# Substitutions in an antibody Fv against a DUF5678 protein

The target is a DUF5678 domain-containing protein from a Cloacimonadota bacterium.

Target sequence: MEPSCEKFLRSIEDTKWVIQNLDSIKKKFKGKFIAVLNRKVIAHHKNIESLMSEVESKFPDDVEFITTEFIGLKEIKVIL

Starting Fv, numbered sequentially along each chain: VH: QVQLVQSGAEVKKPGASVKVSCKASGYTFTTYYINWVRQAPGQGLEWMGLIYPGDGNTNYAQKLQGRVTMTTDTSTSTAYMELRSLRSDDTAVYYCARETIVPGFAYWGQGTLVTVSS VL: DIQMTQSPSSLSASVGDRVTITCKASQNVSIDVGWYQQKPGKAPKRLIYSASKLQSGVPSRFSGSGSGTEFTLTISNLQPEDFATYYCQQTFSLPYTFGQGTKLEIK

Co-folded model of the target and the binder:
Amino acid sequence: MEPSCEKFLRSIEDTKWVIQNLDSIKKKFKGKFIAVLNRKVIAHHKNIESLMSEVESKFPDDVEFITTEFIGLKEIKVIL
Amino acid sequence: QVQLVQSGAEVKKPGASVKVSCKASGYTFTTYYINWVRQAPGQGLEWMGLIYPGDGNTNYAQKLQGRVTMTTDTSTSTAYMELRSLRSDDTAVYYCARETIVPGFAYWGQGTLVTVSS
Amino acid sequence: DIQMTQSPSSLSASVGDRVTITCKASQNVSIDVGWYQQKPGKAPKRLIYSASKLQSGVPSRFSGSGSGTEFTLTISNLQPEDFATYYCQQTFSLPYTFGQGTKLEIK
């Protein structure tokens, strides 16, 4: 497997990890952007420009493979 | 060259605490998680926990929860592991290890022997 | 917690031999397995990452394979410096866990 293919597959796993662990992630990072690598948070900031600056500084060759996500506010309850 | 250099051997009595240091060089200290692993004489490797120097976030092995504290000092690029309420079965070599962009431990400190004897 | 079970616990072999060490995970760990070599009094040294990728500077006689729950380390053309203890490790989920080790001794 090409190295970039492995990095991409790992980024998919990191995205799945965020989805699967969203409740616990929200407790720490609500209202922030996060960057995730190897199923662990490696940066968090209130604005995307600061987050991306940190990620680019730390991993200049691998930015495109690092999962970034905004951790929203509490969901509005849907009562149907 | 990435290097992790640990503090020297320690002899402790039961009930005491020990704090092992791990000085990192050759990379940006805040970029990668530092893990701690110990090995009792003649035994296998046991993961103790990790810390992210970028924000101080930690995760500890449940067996050690309440007795272990991992910290960092980014001004000296040094990670610390403190183990409290020492018992004889805490006698081990303690290692720090650094992750890479892929999972796993590519870089290890030389180890620190902690002997707990009554 | 994910358990990693290595076999055999110990192994005797001669220089020039081909040896295989296996590791079973109690749950699917994808390809997130590394292999480490440890000599007495020394820190572990990573040989293999991502189940099958050779660490830079490690001789090509070392190889790894597997995914999911079963993994192997193979050492071809065994050399005197290969007599050591070998550990597998999963890094799929915290807490990270090691196999119990396999001691490779000279026959």

All structures and changes in binding here are computed, not measured.

## The heavy chain loops and the target strand

The first variant puts phenylalanine in place of heavy Leu50 and asparagine in place of heavy Tyr52, both in CDR-H2. Leu50 rests against target Lys40, while Tyr52 covers target Ile42 and hydrogen bonds to its backbone and to target Lys58.

This sequence is predicted to bind about as tightly as the parent, which stays. Phe50 still meets Lys40, Asn52 bonds to the backbone of target Val41, and light Asp32 ends up near the like-charged target Glu13. The new backbone bond may offset some of what the tyrosine provided.

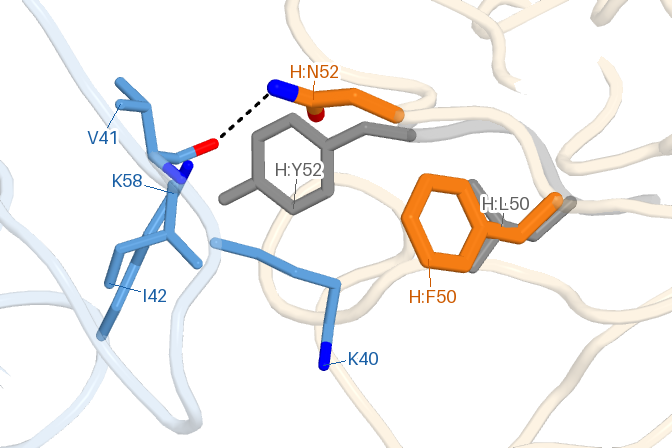
Asparagine at heavy 52 and phenylalanine at heavy 50 beside target Lys40, Val41, Ile42 and Lys58, with old side chains gray, new ones orange and target residues blue. In every panel, a dashed line is a polar contact in that particular model; the text follows the consensus of the predictions, so the two can differ.

Next come serine in place of heavy Thr31, which leans on target Lys58 and Phe59 from CDR-H1, and aspartate in place of light Ser30, a CDR-L1 residue without a steady partner. Predicted binding moves sharply downward, and no reliable complex emerges. Losing threonine's methyl group could weaken the packing, but the added charge may also matter.

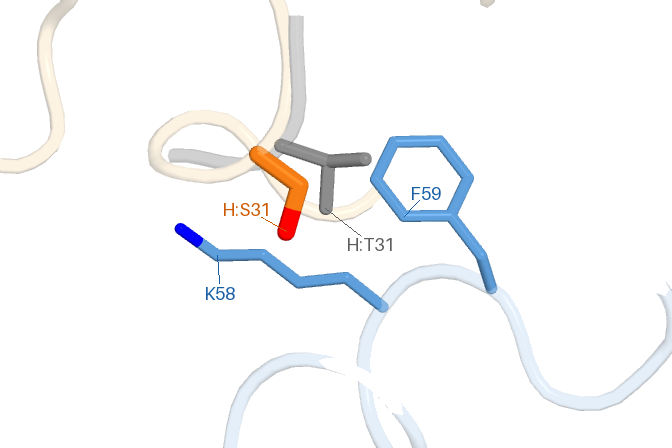
Serine at heavy 31, overlaid on the parent's pose, with target Lys58 and Phe59.

Lysine in place of heavy Tyr33 is paired with glutamate in place of heavy Pro103. Tyr33, in CDR-H1, lies against target Lys40 and bonds to the Val41 backbone; Pro103, in CDR-H3, contacts target Arg10 and Asn38. The computed consequence for complex formation is a large loss, with the binding geometry unresolved. Lysine may be repelled by Lys40, and removing proline may loosen the loop.

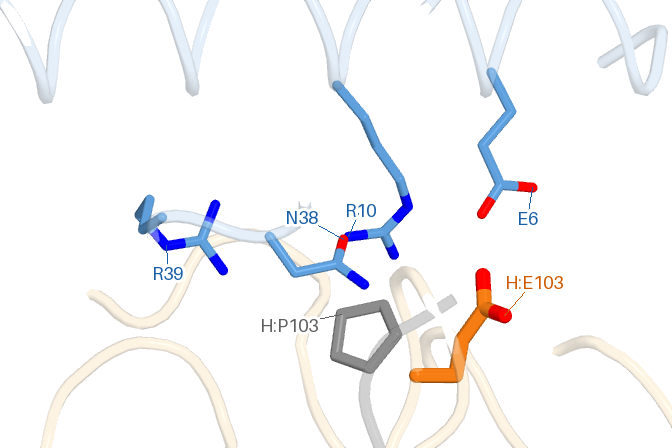
Glutamate at heavy 103, overlaid on the parent's pose, near target Arg10, Asn38 and Arg39.

Another variant changes both tyrosines that bond to the target strand's backbone, with aspartate in place of heavy Tyr33 and phenylalanine in place of heavy Tyr52. With these, modelled association seems to deteriorate badly, and the Fv has no clear placement. Aspartate complements target Lys40 in charge but probably cannot replace a ring's packing, while phenylalanine lacks the hydrogen-bonding hydroxyl.

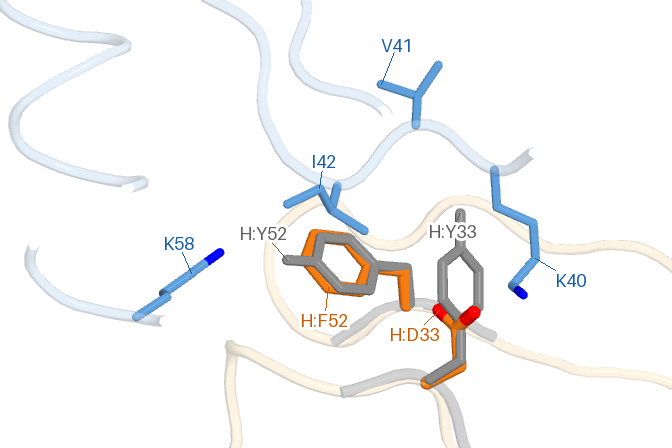
Phenylalanine at heavy 52 and aspartate at heavy 33, overlaid on the parent's pose, with target Lys40, Val41, Ile42 and Lys58.

## Around target Arg39 and Lys40

Arginine goes in place of heavy Pro103, the neighbor of target Arg10 and Asn38, and serine in place of light Tyr96, which hydrogen bonds to target Lys40 from CDR-L3. The predicted affinity trails the parent's by a wide margin. There is no dependable structure, but arginine would bring positive charge to an already basic patch, and serine may be too short to reach Lys40.

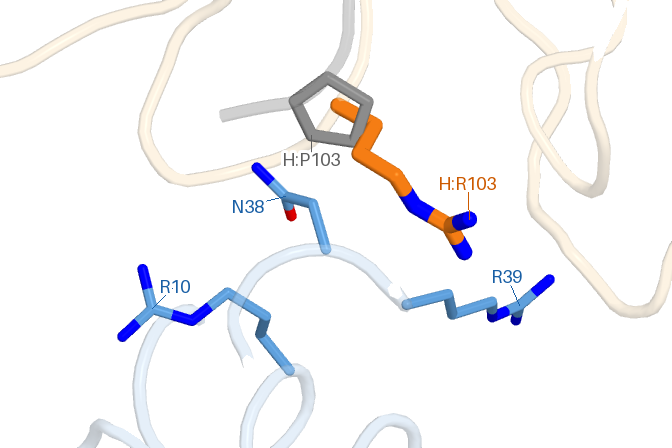
Arginine at heavy 103 with target Arg10, Asn38 and Arg39.

The next variant has alanine in place of heavy Tyr32, which touches target Phe59, and asparagine in place of heavy Tyr33, the partner of target Lys40 and Val41. This sequence is expected to bind far more loosely, and its contacts cannot be assigned. Stripping adjacent rings from CDR-H1 plausibly removes much of its packing surface.

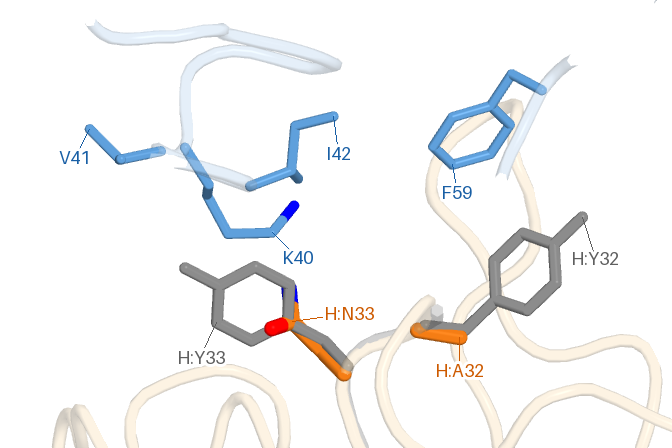
Alanine at heavy 32 and asparagine at heavy 33, overlaid on the parent's pose, with target Lys40, Val41 and Phe59.

Valine in place of heavy Asn57 comes with aspartate in place of light Thr91. Asn57 hydrogen bonds to target Lys28 from CDR-H2, while Thr91 only grazes target Arg39 from CDR-L3. The direction of predicted binding is steeply downward, leaving the docking uncertain. Valine's side chain cannot hydrogen bond, and aspartate may be costly to bury even near an arginine.

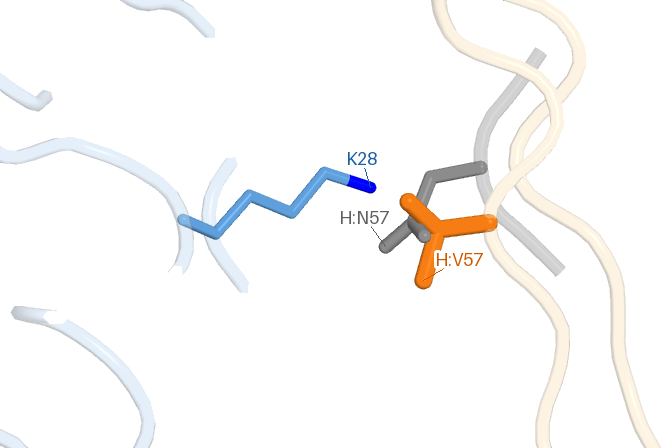
Valine at heavy 57 with target Lys28.

Now take methionine in place of heavy Ile101 and glutamate in place of light Tyr96. Ile101, in CDR-H3, sits against target Leu37, Phe59 and Asp62, with a backbone bond to target Asn38; Tyr96 bonds to target Lys40. The computed consequence for complex formation is a gain, and this variant becomes the parent.

Met101 keeps that packing and extends it to target Lys7 and Ile66, while Glu96 forms a salt bridge with Lys40. The bonds to Asn38 now include heavy Glu99 and the heavy Thr100 backbone rather than residue 101, and Thr100 also bonds to target Glu2. Heavy Asp55 loses its hydrogen bond to target His44, as does light Ser50 to target Glu6. A flexible side chain fitting the hydrophobic patch and a new charge pair could each explain the gain.

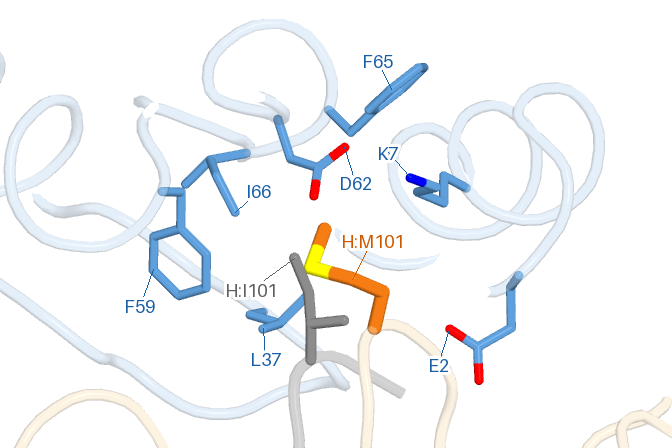
Methionine at heavy 101 among target Lys7, Leu37, Phe59, Asp62 and Ile66.

On this parent, threonine goes in place of heavy Val102 and phenylalanine in place of light Glu96. Val102 contacts target Glu2 and Arg10 and bonds through its backbone to target Asn38; Glu96 pairs with target Lys40. With these substitutions, modelled association seems to deteriorate greatly.

Thr102 retains only the backbone bond, and Phe96 hardly reaches Lys40. Hydrogen bonds from heavy Glu99, heavy Thr100 and light Phe92 to target Asn38, Glu2 and Arg39, respectively, also disappear. Depriving Lys40 of a polar partner is a likely cost, though threonine may contribute.

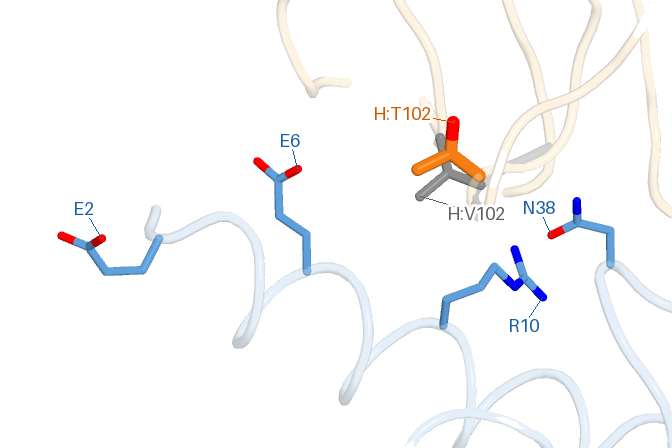
Threonine at heavy 102 with target Glu2, Glu6, Arg10 and Asn38.

## CDR-H3 and the neighboring heavy loops

Tyrosine in place of heavy Met101 changes the residue nestled among target Leu37, Phe59 and Ile66, and glutamate in place of heavy Pro103 changes the contact with target Arg10 and Asn38. Predicted affinity falls far below the parent's, with no trustworthy arrangement. A rigid ring may not fit where methionine does, and the loop again loses its proline.

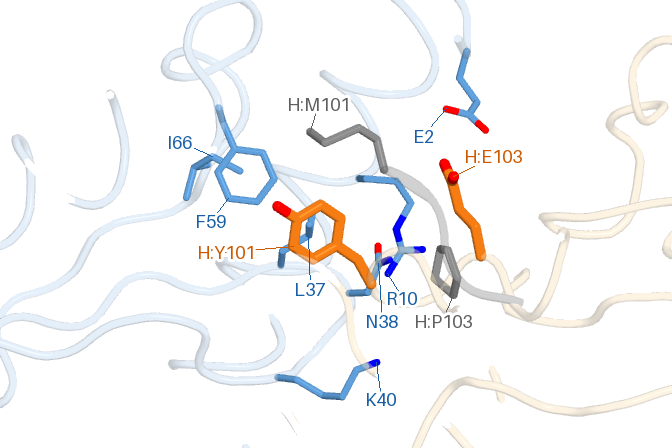
Tyrosine at heavy 101 and glutamate at heavy 103, overlaid on the parent's pose, with target Arg10, Leu37, Asn38, Phe59 and Ile66.

Aspartate in place of heavy Tyr33 returns, now with histidine in place of heavy Tyr52. In this parent both rings touch target Ile42 and bond to the strand's backbone. The sequence is predicted to bind much more loosely, and its orientation is unsettled. Shorter polar side chains probably cannot cover the strand as the tyrosines do.

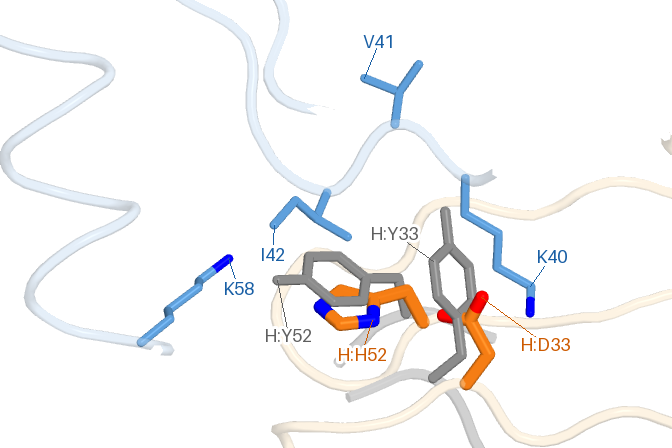
Aspartate at heavy 33 and histidine at heavy 52 with target Lys40, Val41, Ile42 and Lys58.

Threonine in place of heavy Asp55, which just brushes target His44, accompanies asparagine in place of heavy Thr100, which bonds to target Glu2 and Asn38. Computed binding moves downward. The Fv docks differently, with Thr55 grazing Asn38 and Asn100 lacking a stable partner. Thr100 may help position CDR-H3, although the shift makes the cause hard to locate.

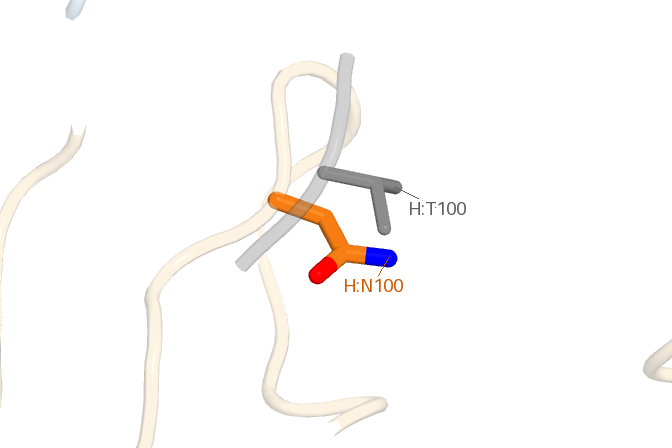
Asparagine at heavy 100, with the parent overlaid on the new pose and no target residue close enough to draw.

Arginine in place of heavy Gly54 is combined with proline in place of light Ser50 in CDR-L2. The old residues make only glancing contact with target Lys58 and Glu6, respectively. The predicted effect on complex formation is a large loss.

Arg54 forms a salt bridge with target Glu54 but sits near the positive Lys58. Heavy Thr100 loses its bond to target Glu2, heavy Val102 its packing there, and light Asp32 its salt bridge to target Arg10. Repulsion or a proline-distorted loop could outweigh the new ion pair.

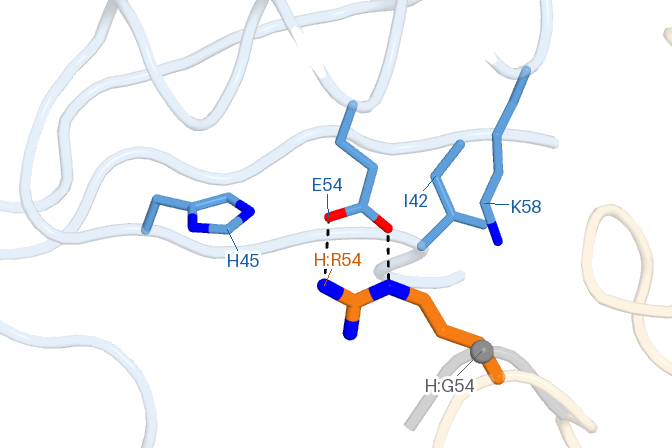
Arginine at heavy 54 with target Ile42, His45, Glu54 and Lys58.

Next are glutamine in place of heavy Tyr32, now against target Leu37 and Phe59, and arginine in place of heavy Tyr33, which spans target Lys40 to Ile42. With this pair, modelled association seems to weaken severely, and no credible interface results. Glutamine is probably a poor match for the hydrophobic patch, and arginine would face a lysine.

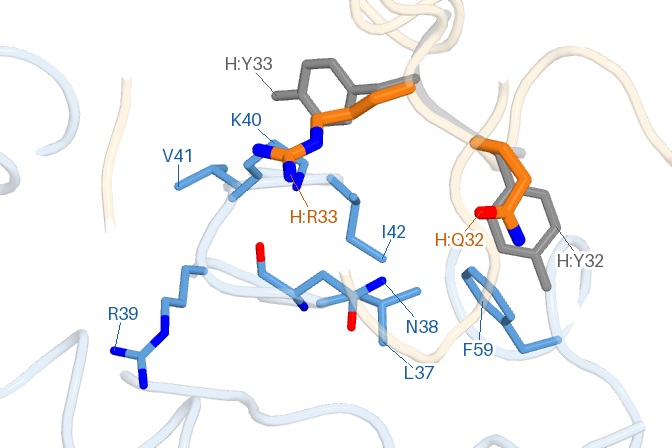
Glutamine at heavy 32 and arginine at heavy 33, overlaid on the parent's pose, with target Leu37, Lys40, Ile42 and Phe59.

Aspartate goes in place of heavy Gly54, at the edge of target Lys58, and glutamine in place of heavy Pro103, against target Arg10 and Asn38. Expected affinity lags far behind the parent's, and the contacts are indeterminate. The charge looks suitable for Lys58, but glycine and proline both have unusual backbone preferences, so loop shape may be the problem.

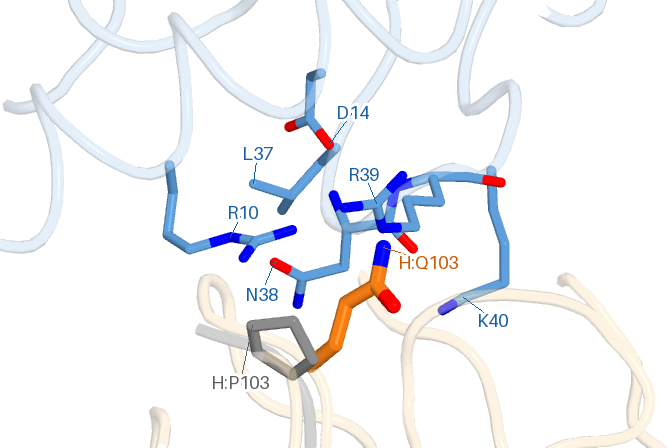
Glutamine at heavy 103, overlaid on the parent's pose, near target Arg10, Asp14, Asn38 and Arg39.

Leucine in place of heavy Glu99 joins threonine in place of heavy Val102. Glu99 pairs with target Lys40 and bonds to target Asn38, while Val102 touches target Glu2, Arg10 and Asn38. This sequence is predicted to bind far more weakly, without a well-defined complex. Leucine cannot keep the salt bridge, a likely penalty, though Thr102 is again a possible contributor.

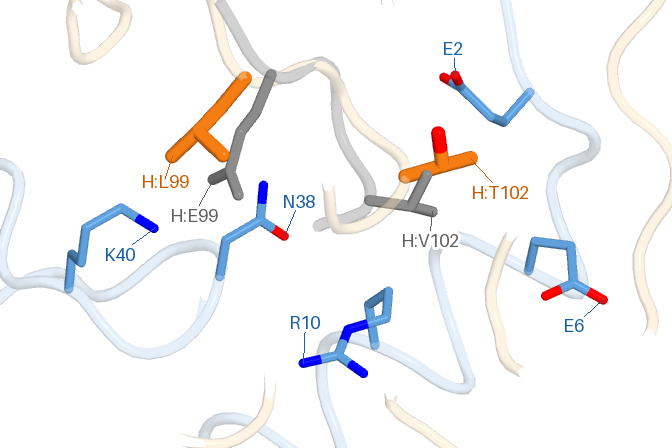
Leucine at heavy 99 and threonine at heavy 102, overlaid on the parent's pose, with target Glu2, Arg10, Asn38 and Lys40.

## The flanking helices at target Lys58 and Arg10

Aspartate in place of heavy Thr30, a CDR-H1 residue that only skims target Lys58 in this parent, comes with methionine in place of heavy Tyr52, which bonds to Lys58 and the target Ile42 backbone. Predicted binding moves upward, and both substitutions pass into the new parent.

Asp30 engages Lys58 through a salt bridge and a backbone hydrogen bond. Met52 keeps the packing against Ile42 without the tyrosine's hydrogen bonds. Those bonds may be dispensable once Lys58 has a charged partner, but neither substitution is tested alone.

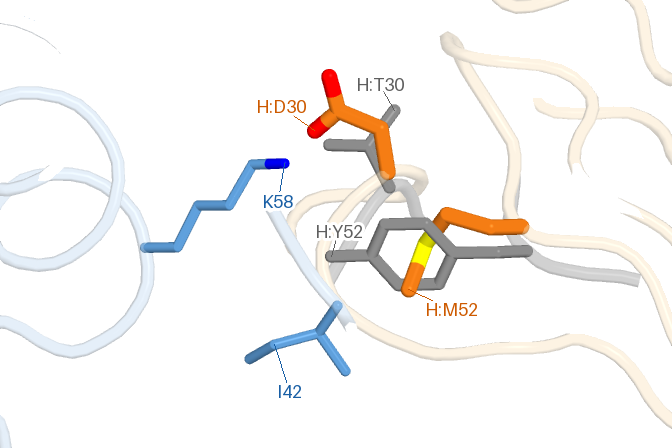
Methionine at heavy 52 and aspartate at heavy 30 with target Ile42 and Lys58.

Tyrosine in place of heavy Val102 is paired with asparagine in place of light Asp32. Val102 rests on target Glu2 and bonds to target Asn38, and Asp32 forms salt bridges from CDR-L1 to target Arg10 and Arg39. The computed consequence for complex formation is essentially no difference, so the parent stays.

Tyr102 keeps the backbone bond and lies along target Glu6, Lys7 and Arg10. Asn32 scarcely meets target Glu13, which gains a hydrogen bond from light Ser30. Target Glu2 loses its bonds to heavy Thr100 and light Arg46, and heavy Met101 leaves Lys7. Added packing may roughly balance the lost polar contacts.

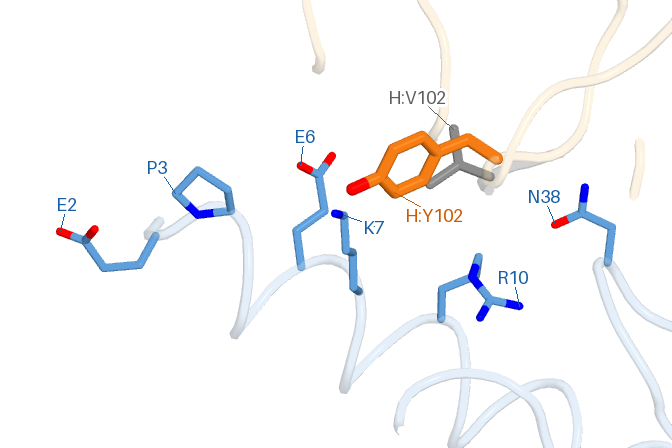
Tyrosine at heavy 102 with target Glu2, Glu6, Lys7, Arg10 and Asn38.

## The whole interface

The best design carries heavy Asp30, Met52 and Met101 with light Glu96. It has a confidently modelled interface and is predicted to bind far better than the starting Fv.

Final sequence: VH: QVQLVQSGAEVKKPGASVKVSCKASGYTFDTYYINWVRQAPGQGLEWMGLIMPGDGNTNYAQKLQGRVTMTTDTSTSTAYMELRSLRSDDTAVYYCARETMVPGFAYWGQGTLVTVSS VL: DIQMTQSPSSLSASVGDRVTITCKASQNVSIDVGWYQQKPGKAPKRLIYSASKLQSGVPSRFSGSGSGTEFTLTISNLQPEDFATYYCQQTFSLPETFGQGTKLEIK

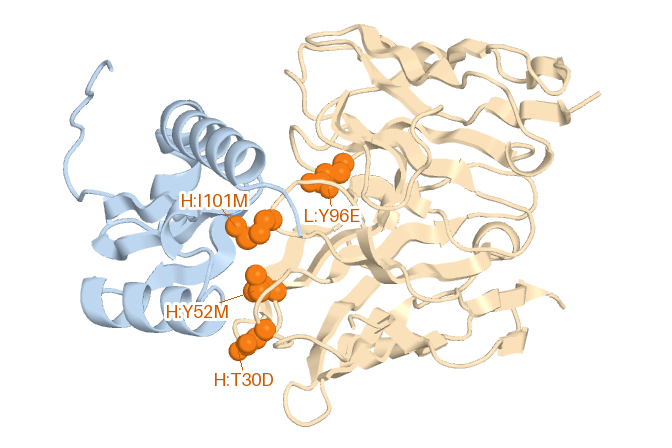
The final complex, with the target pale blue, the binder pale orange and side chains that differ from the start as orange spheres.

The predictions favor acidic partners for the target's basic residues: heavy Glu99 and light Glu96 at Lys40, heavy Asp30 at Lys58, and light Asp32 at Arg10 and Arg39, although asparagine there is tolerated alongside heavy Tyr102. They also favor hydrophobic cover for target Leu37, Phe59 and Ile66, supplied by flexible heavy Met101 with Tyr32 beside it. Along the target strand, heavy Tyr33 provides both a ring and a bond to the backbone, whereas heavy 52 can do without an aromatic side chain. In CDR-H3, Thr100 and Val102 hold target Glu2 and Asn38, and Pro103 meets target Arg10.

The predictions argue against charged or small polar residues at heavy 33, replacing heavy Pro103, removing the partners of target Lys40, and adding positive charge near the target's lysines and arginines. Because every substitution comes paired with another, the warnings that recur, at heavy Tyr33 and Pro103, are the best supported.